A nanobody against the transcriptional regulator MntR

We start with a nanobody of 118 residues, which sits with all three CDR loops against the helices of its target, the transcriptional regulator MntR from Alphaproteobacteria. Every structure and binding effect here is computed, and none is measured.

The target sequence is: MSDGPESQADRFSKARSERASALLEDYTELIADLTDEHGEARLVDIARAMGIAHPTAAKAVSRLKREGLATSRPYRGVFLTEAGEAMAEKARIRHALVFDLLLAIGVPKEAAELDAEGIEHHVSDETLTAFEAFLRKG

The starting design is: EVQLVESGGGLVQPGRSLTLSCAASGFTIEYYEMGWYRQAPGKQRELVAAILLRHPDYADSVKGRFTISRDNAKNSIYLQMNSLRPEDTALYYCAREQKSRGIKLIVWGQGTQVTVSS

Predicted complex (target, then binder):
Amino acid sequence: MSDGPESQADRFSKARSERASALLEDYTELIADLTDEHGEARLVDIARAMGIAHPTAAKAVSRLKREGLATSRPYRGVFLTEAGEAMAEKARIRHALVFDLLLAIGVPKEAAELDAEGIEHHVSDETLTAFEAFLRKG
Amino acid sequence: EVQLVESGGGLVQPGRSLTLSCAASGFTIEYYEMGWYRQAPGKQRELVAAILLRHPDYADSVKGRFTISRDNAKNSIYLQMNSLRPEDTALYYCAREQKSRGIKLIVWGQGTQVTVSS
Repeated sequence: MSDGPESQADRFSKARSERASALLEDYTELIADLTDEHGEARLVDIARAMGIAHPTAAKAVSRLKREGLATSRPYRGVFLTEAGEAMAEKARIRHALVFDLLLAIGVPKEAAELDAEGIEHHVSDETLTAFEAFLRKG
Repeated sequence: EVQLVESGGGLVQPGRSLTLSCAASGFTIEYYEMGWYRQAPGKQRELVAAILLRHPDYADSVKGRFTISRDNAKNSIYLQMNSLRPEDTALYYCAREQKSRGIKLIVWGQGTQVTVSS
């Protein structure tokens, strides 16, 4: 751990890494949902859903494969590994609990949907546990 | 494989009640938005009721008559339909809805027919 001030370059690099990590979670969740809805998650559908070019989606899938989160097979598309499925499930639970909390404190539904997506990747397990405990009291 | 299996449809007289059930398999319903849609012949499929965690939502046409509920232990949702009217006649679908970055992804059941007629 750093005990001193960080350089501006270090903070910028850290922010990029955190955003990249959040995107991996989004990809695993999307792949899980596409598989559940269509029986398969094809690269073209991933690209369309994310609003990105096909080569950008291919690069993201390659990253998921290097991280042990996904695999692919000819004529079958992209499949999550056990680790990828666990990541997608954890992201889904986090989204639902953050959304439920935002509604409970009075945030309108439309804003809560957007804000949950923006906040959820930065909510720790400890914070989620506290959110859930608070919601059960209500 | 994710599956949603509806049951409980049938023919009933106006003013009577019916309970629909939907059993989910291949996933755990607790953290998904689950719902009931219906489609009458020649009409678009429309939302009847949905529930996420503690937050039910209803179409205006069924408020006060229909109640959605969930039982996480049975991995099932239900629709209690009271004071049924002929206009409630439709094929009723269980659905799992997920929004991701503004895109709505839905898993559908096969449907159960409800017919309200004298």

Numbering runs sequentially along each chain, without an antibody scheme. In the binder's CDR1, Tyr31 and Tyr32 hydrogen-bond to target Glu132 and Arg92, respectively. CDR2 gathers around target Ala96, Phe99 and Asp100, while CDR3 lies along an acidic stretch running from target Asp26 to Glu37. Each step makes replacements in the running best and is compared with it.

Step one changes binder Tyr31 to Ile and Leu105 to Asp. The predicted verdict is greatly reduced binding. Tyr31 had rested on target Ile93, Ala96 and Leu97, and Leu105 on target Asp33, Leu34 and Glu37, but the variant has no reliable placement. Losing the ring or putting an acid among acids could each be responsible.

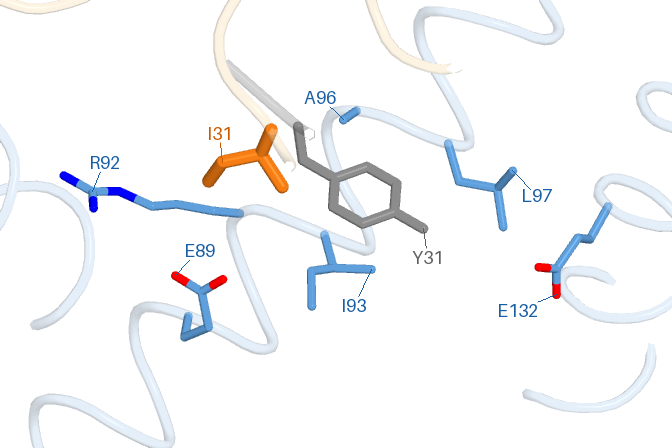
Tyr31 to Ile near target Ile93, Ala96, Leu97 and Glu132, with the old side chain gray, the new one orange and target residues blue. Here and below, any dashes link polar atoms that lie close in one sampled model; a bond that most other predictions lack is treated as absent in the text.

Step two changes binder Ile106 to His. With this replacement included, the binder is expected to track the running best closely. Isoleucine only grazes target Glu37, and histidine makes a backbone hydrogen bond to it, which suggests the side chain matters little. We keep Ile106.

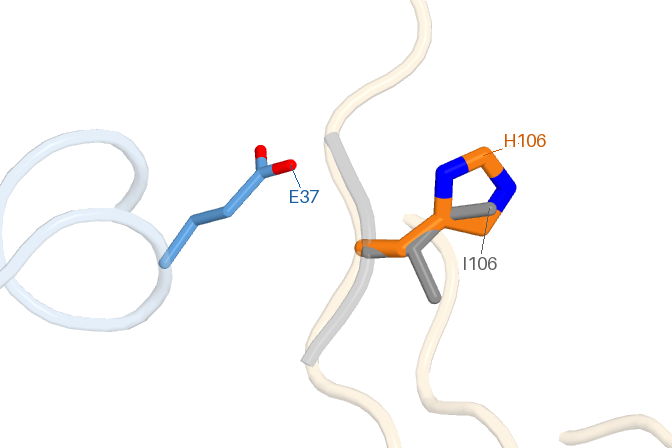
Ile106 to His beside target Glu37.

Step three pairs binder Arg101 to Phe with Ile103 to Gly. By the model's reckoning, this variant is a weaker binder than the running best. Arg101 had a salt bridge to target Asp26, and Ile103 leaned on target Ala49. Phenylalanine has no charge and glycine no side chain, but without a dependable pose we cannot apportion the loss.

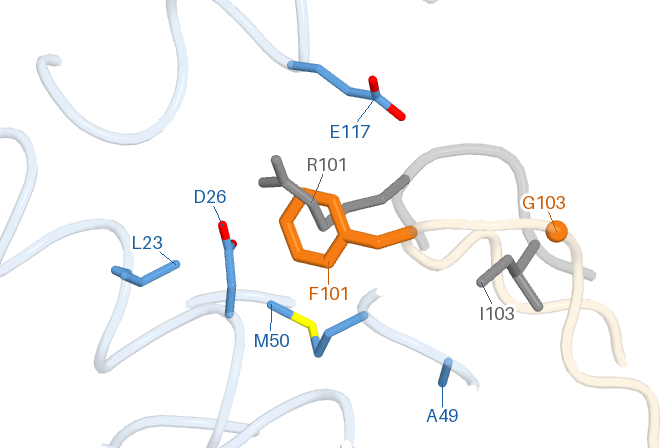
Arg101 to Phe and Ile103 to Gly near target Asp26, Ala49, Met50 and Glu117.

Step four changes binder Asp57 to Asn. This form is predicted to grip the target about as tightly. Both side chains merely brush target Lys109, so there seems little for the charge to contribute in this pose. The starting design remains the running best.

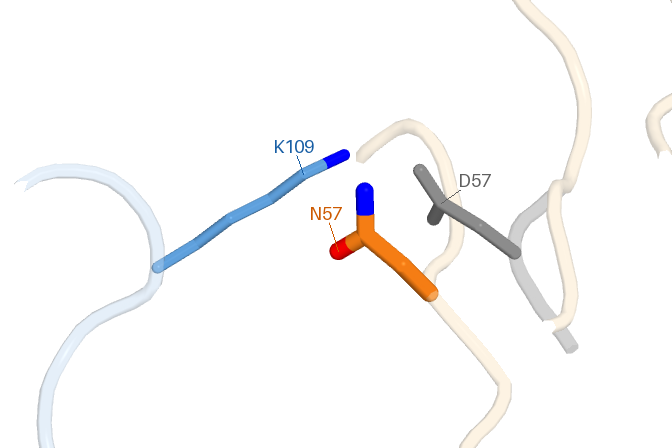
Asp57 to Asn beside target Lys109.

Step five changes binder Arg101 to Ile and Val107 to Ile. The computed verdict is improved binding. Position 101 gives up its salt bridge to target Asp26 and its backbone hydrogen bond to target Glu117, and lies against target Asp26 and Met50. Ile107 keeps valine's contact with target Asp36 and also reaches Glu37. Nearby, binder Ser100 gains a hydrogen bond to target Asp33. Neither replacement can take sole credit, and both go forward.

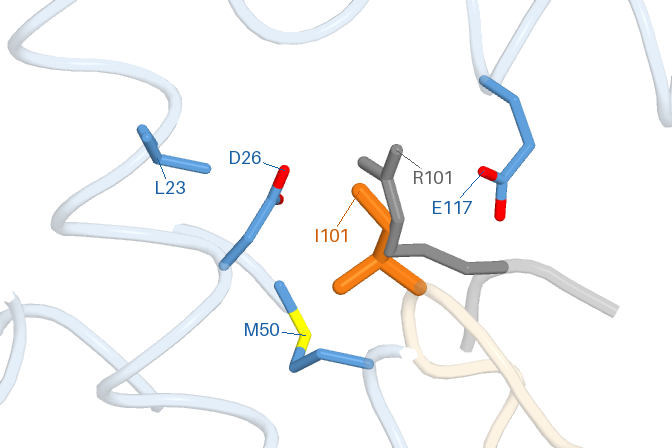
Arg101 to Ile near target Asp26, Met50 and Glu117.

Step six changes binder Ser100 to Ile. As long as this replacement is included, the binder is expected to outbind the running best. The hydrogen bond to target Asp33 gives way to packing against target Asp26, Glu29 and Leu30. Even an acidic helix offers nonpolar surface, here a leucine and the carbon stems of the acids, and covering it probably outweighs the lost bond. We carry Ile100 forward.

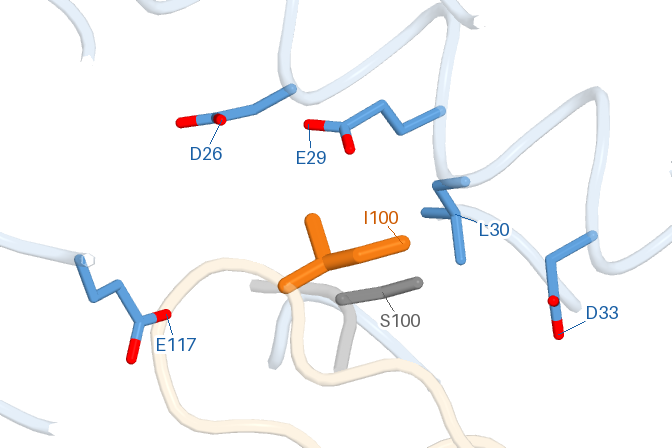
Ser100 to Ile among target Asp26, Glu29, Leu30 and Asp33.

Step seven changes binder Leu53 to Glu. The model rates this variant a far weaker binder than the running best. Leucine had sat against target Ala96 and Asp100, whereas the glutamate variant cannot be placed with confidence. Repulsion from that aspartate is a plausible cause, and we drop the replacement.

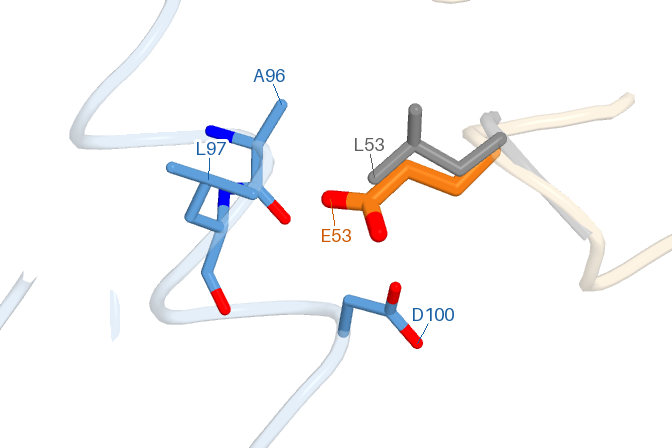
Leu53 to Glu, laid onto the earlier design's pose, near target Ala96, Leu97 and Asp100.

Step eight combines binder Leu53 to Gln with Ile106 to Leu. This form is modelled as gripping the target less tightly. Glutamine still meets target Ala96 and Asp100, and position 106 stays peripheral, although binder Leu52 loses touch with target Ala96. These contacts explain little, but a polar amide may suit the patch less well than a hydrocarbon. Neither replacement stays.

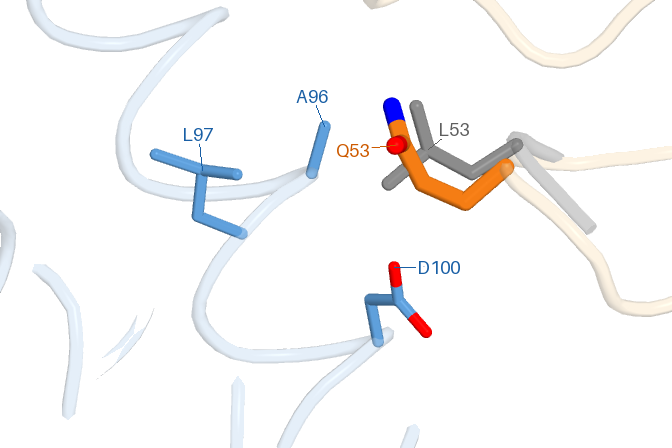
Leu53 to Gln near target Ala96, Leu97 and Asp100.

Step nine changes binder Leu53 to Ile. The predicted verdict is improved binding. Isoleucine keeps target Ala96, adds target Leu97, Leu135 and Arg136, and makes a backbone hydrogen bond to target Asp100. Binder Glu30 gains a salt bridge to target Arg136, while binder Arg54 loses its own to target Asp100. Leucine and isoleucine are isomers, so the gain probably comes from shape, with branching nearer the backbone reseating the loop. Ile53 joins the running best.

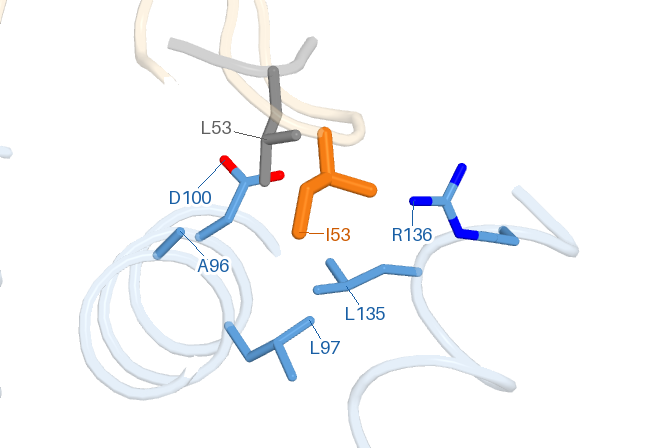
Leu53 to Ile among target Ala96, Leu97, Asp100, Leu135 and Arg136.

Step ten changes binder Ile53 to Val and Arg96 to Lys. With both included, the binder is expected to underperform the running best by a wide margin. The shorter valine no longer reaches target Leu97, Leu135 or Arg136. Arginine had bridged target Asp33 and Asp36, while lysine, with its more compact charged group, holds only Asp36. Either loss could matter, and we discard both replacements.

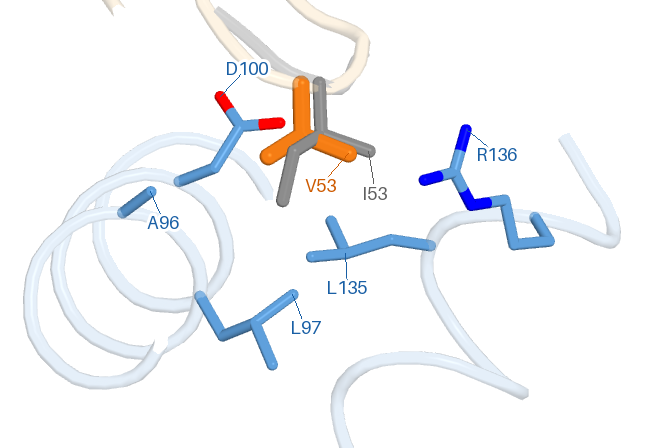
Ile53 to Val, with target Ala96, Leu97, Asp100, Leu135 and Arg136.

Step eleven pairs binder Tyr31 to Leu with Ile103 to Pro. By the model's reckoning, this is a much weaker binder than the running best. Tyr31 had touched target Ile93 and hydrogen-bonded to target Glu132, and Ile103 had covered target Ala49 and Met50. No trustworthy pose emerges, so we can only suspect the missing phenol group or proline's constraint on the loop. The running best stands.

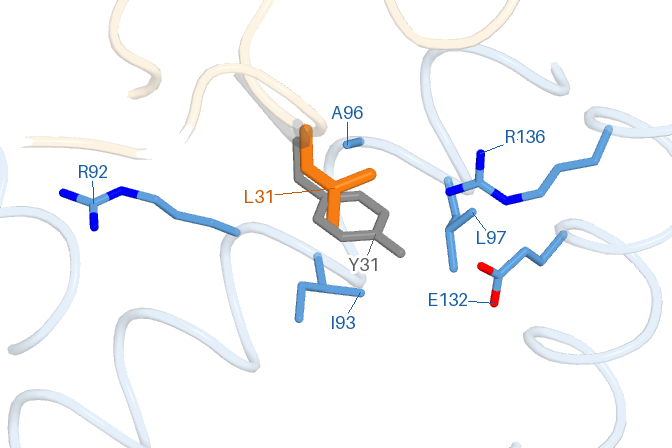
Tyr31 to Leu near target Ile93, Ala96, Leu97 and Glu132.

Step twelve changes binder Tyr32 to Thr. This form is predicted to hold the target less tightly. Tyrosine both lies against target Arg92 and hydrogen-bonds to it, whereas threonine makes no lasting contact. It has a hydroxyl too, but apparently lacks the reach. We keep Tyr32.

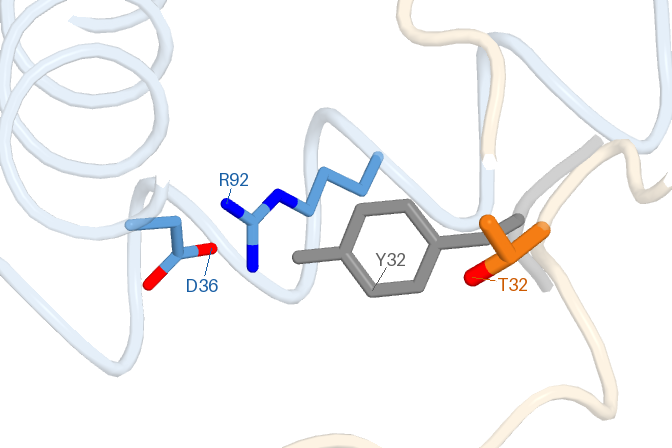
Tyr32 to Thr, with target Asp36 and Arg92.

Step thirteen changes binder Tyr32 to Leu and Leu52 to Tyr. The computed verdict is sharply reduced binding. Leu32 scarcely reaches target Arg92, and Tyr52 keeps target Phe99 and Asp100 but loses Ala96. The missing tyrosine at 32 probably contributes, as in the previous step, and extra bulk at 52 may add to the cost. Neither is retained.

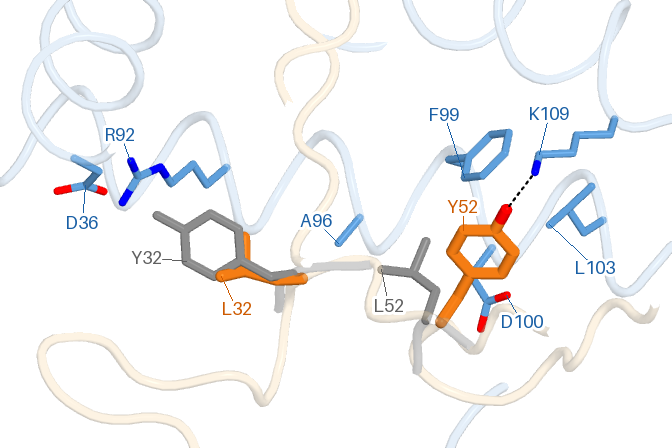
Leu52 to Tyr and Tyr32 to Leu near target Arg92, Ala96, Phe99 and Asp100.

Step fourteen changes binder Leu52 to Ile and Ile101 to Arg. With this pair in place, the binder is expected to outbind the running best. Ile52 meets target Ala96, Phe99 and Asp100, just as leucine did. Arg101 restores the salt bridge to target Asp26, though contacts with target Met50 and Glu117 go. That bridge may help, but arginine also left in a favorable pair, so its own effect is unresolved. Both replacements go forward.

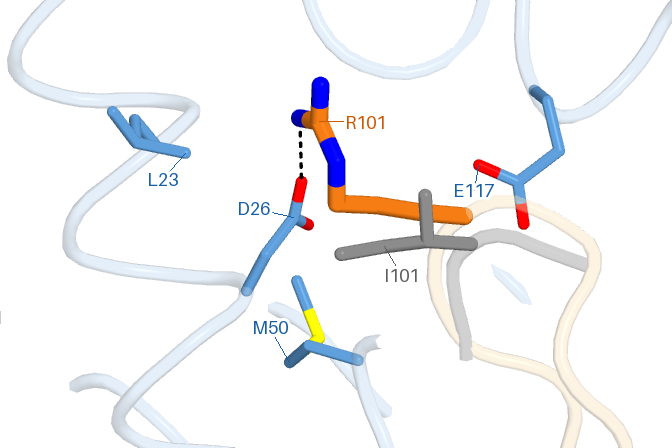
Ile101 to Arg near target Asp26, Met50 and Glu117.

Step fifteen combines binder His55 to Asn with Gln98 to Leu. The model finds this variant about as good a binder as the running best. Asn55 keeps target Leu103 and adds contacts with target Asp100 and Ala104. Leu98 trades a hydrogen bond to target Glu29 for packing against target Asp33. Gains and losses may cancel, and we take neither replacement.

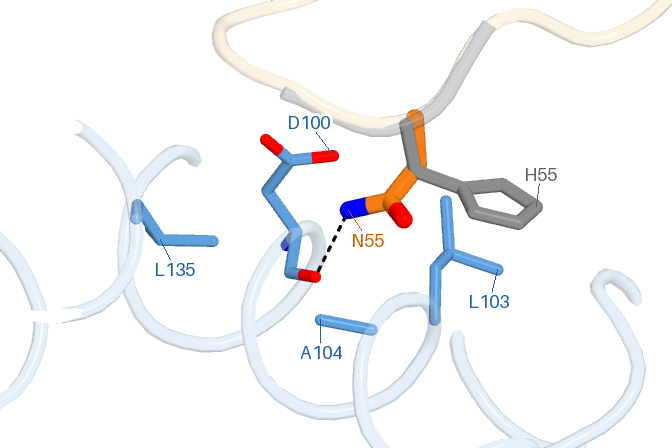
His55 to Asn near target Asp100, Leu103 and Ala104.

The best design overall is the one from step fourteen, predicted to bind far better than the start, with a confidently modelled interface. It carries Leu52 to Ile, Leu53 to Ile, Ser100 to Ile and Val107 to Ile, with position 101 back at arginine.

Its sequence is: EVQLVESGGGLVQPGRSLTLSCAASGFTIEYYEMGWYRQAPGKQRELVAAIIIRHPDYADSVKGRFTISRDNAKNSIYLQMNSLRPEDTALYYCAREQKIRGIKLIIWGQGTQVTVSS

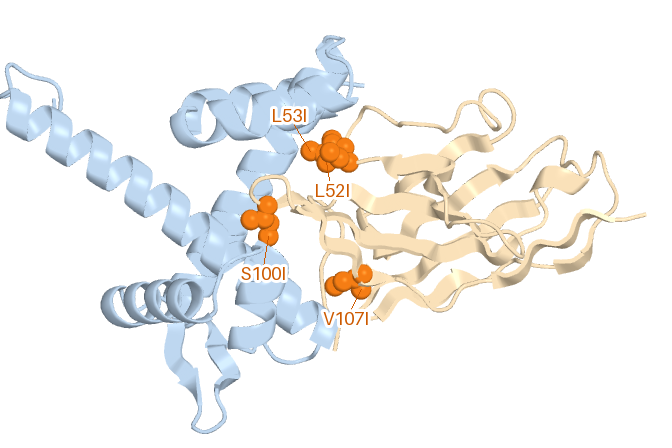
The whole final complex, with the target pale blue, the binder pale orange and side chains that differ from the start as orange spheres.

So what does MntR want from a binder? The predictions favor branched hydrocarbon side chains against its helices, even where the surface is acidic. The clearest cases, each tested alone, are binder Ile53, by target Leu135 and Arg136, and binder Ile100, over target Asp26, Glu29 and Leu30. Isoleucines at binder positions 52 and 107 have support only from paired replacements.

Around that packing, the predictions favor long polar side chains. Binder Tyr32 against target Arg92 has direct support. Paired steps also argue for keeping binder Tyr31 by target Glu132, binder Arg96 across target Asp33 and Asp36, and the binder's nonpolar Ile103 and Leu105. Binder position 101 accommodates arginine or isoleucine, while 57 and 106 appear tolerant of the single replacements tried. The predictions disfavor an acid at binder position 53 and a short side chain at 32. Less certainly, they disfavor a polar or smaller residue at 53, a bulky ring at 52, an acid at 105, and glycine or proline at 103.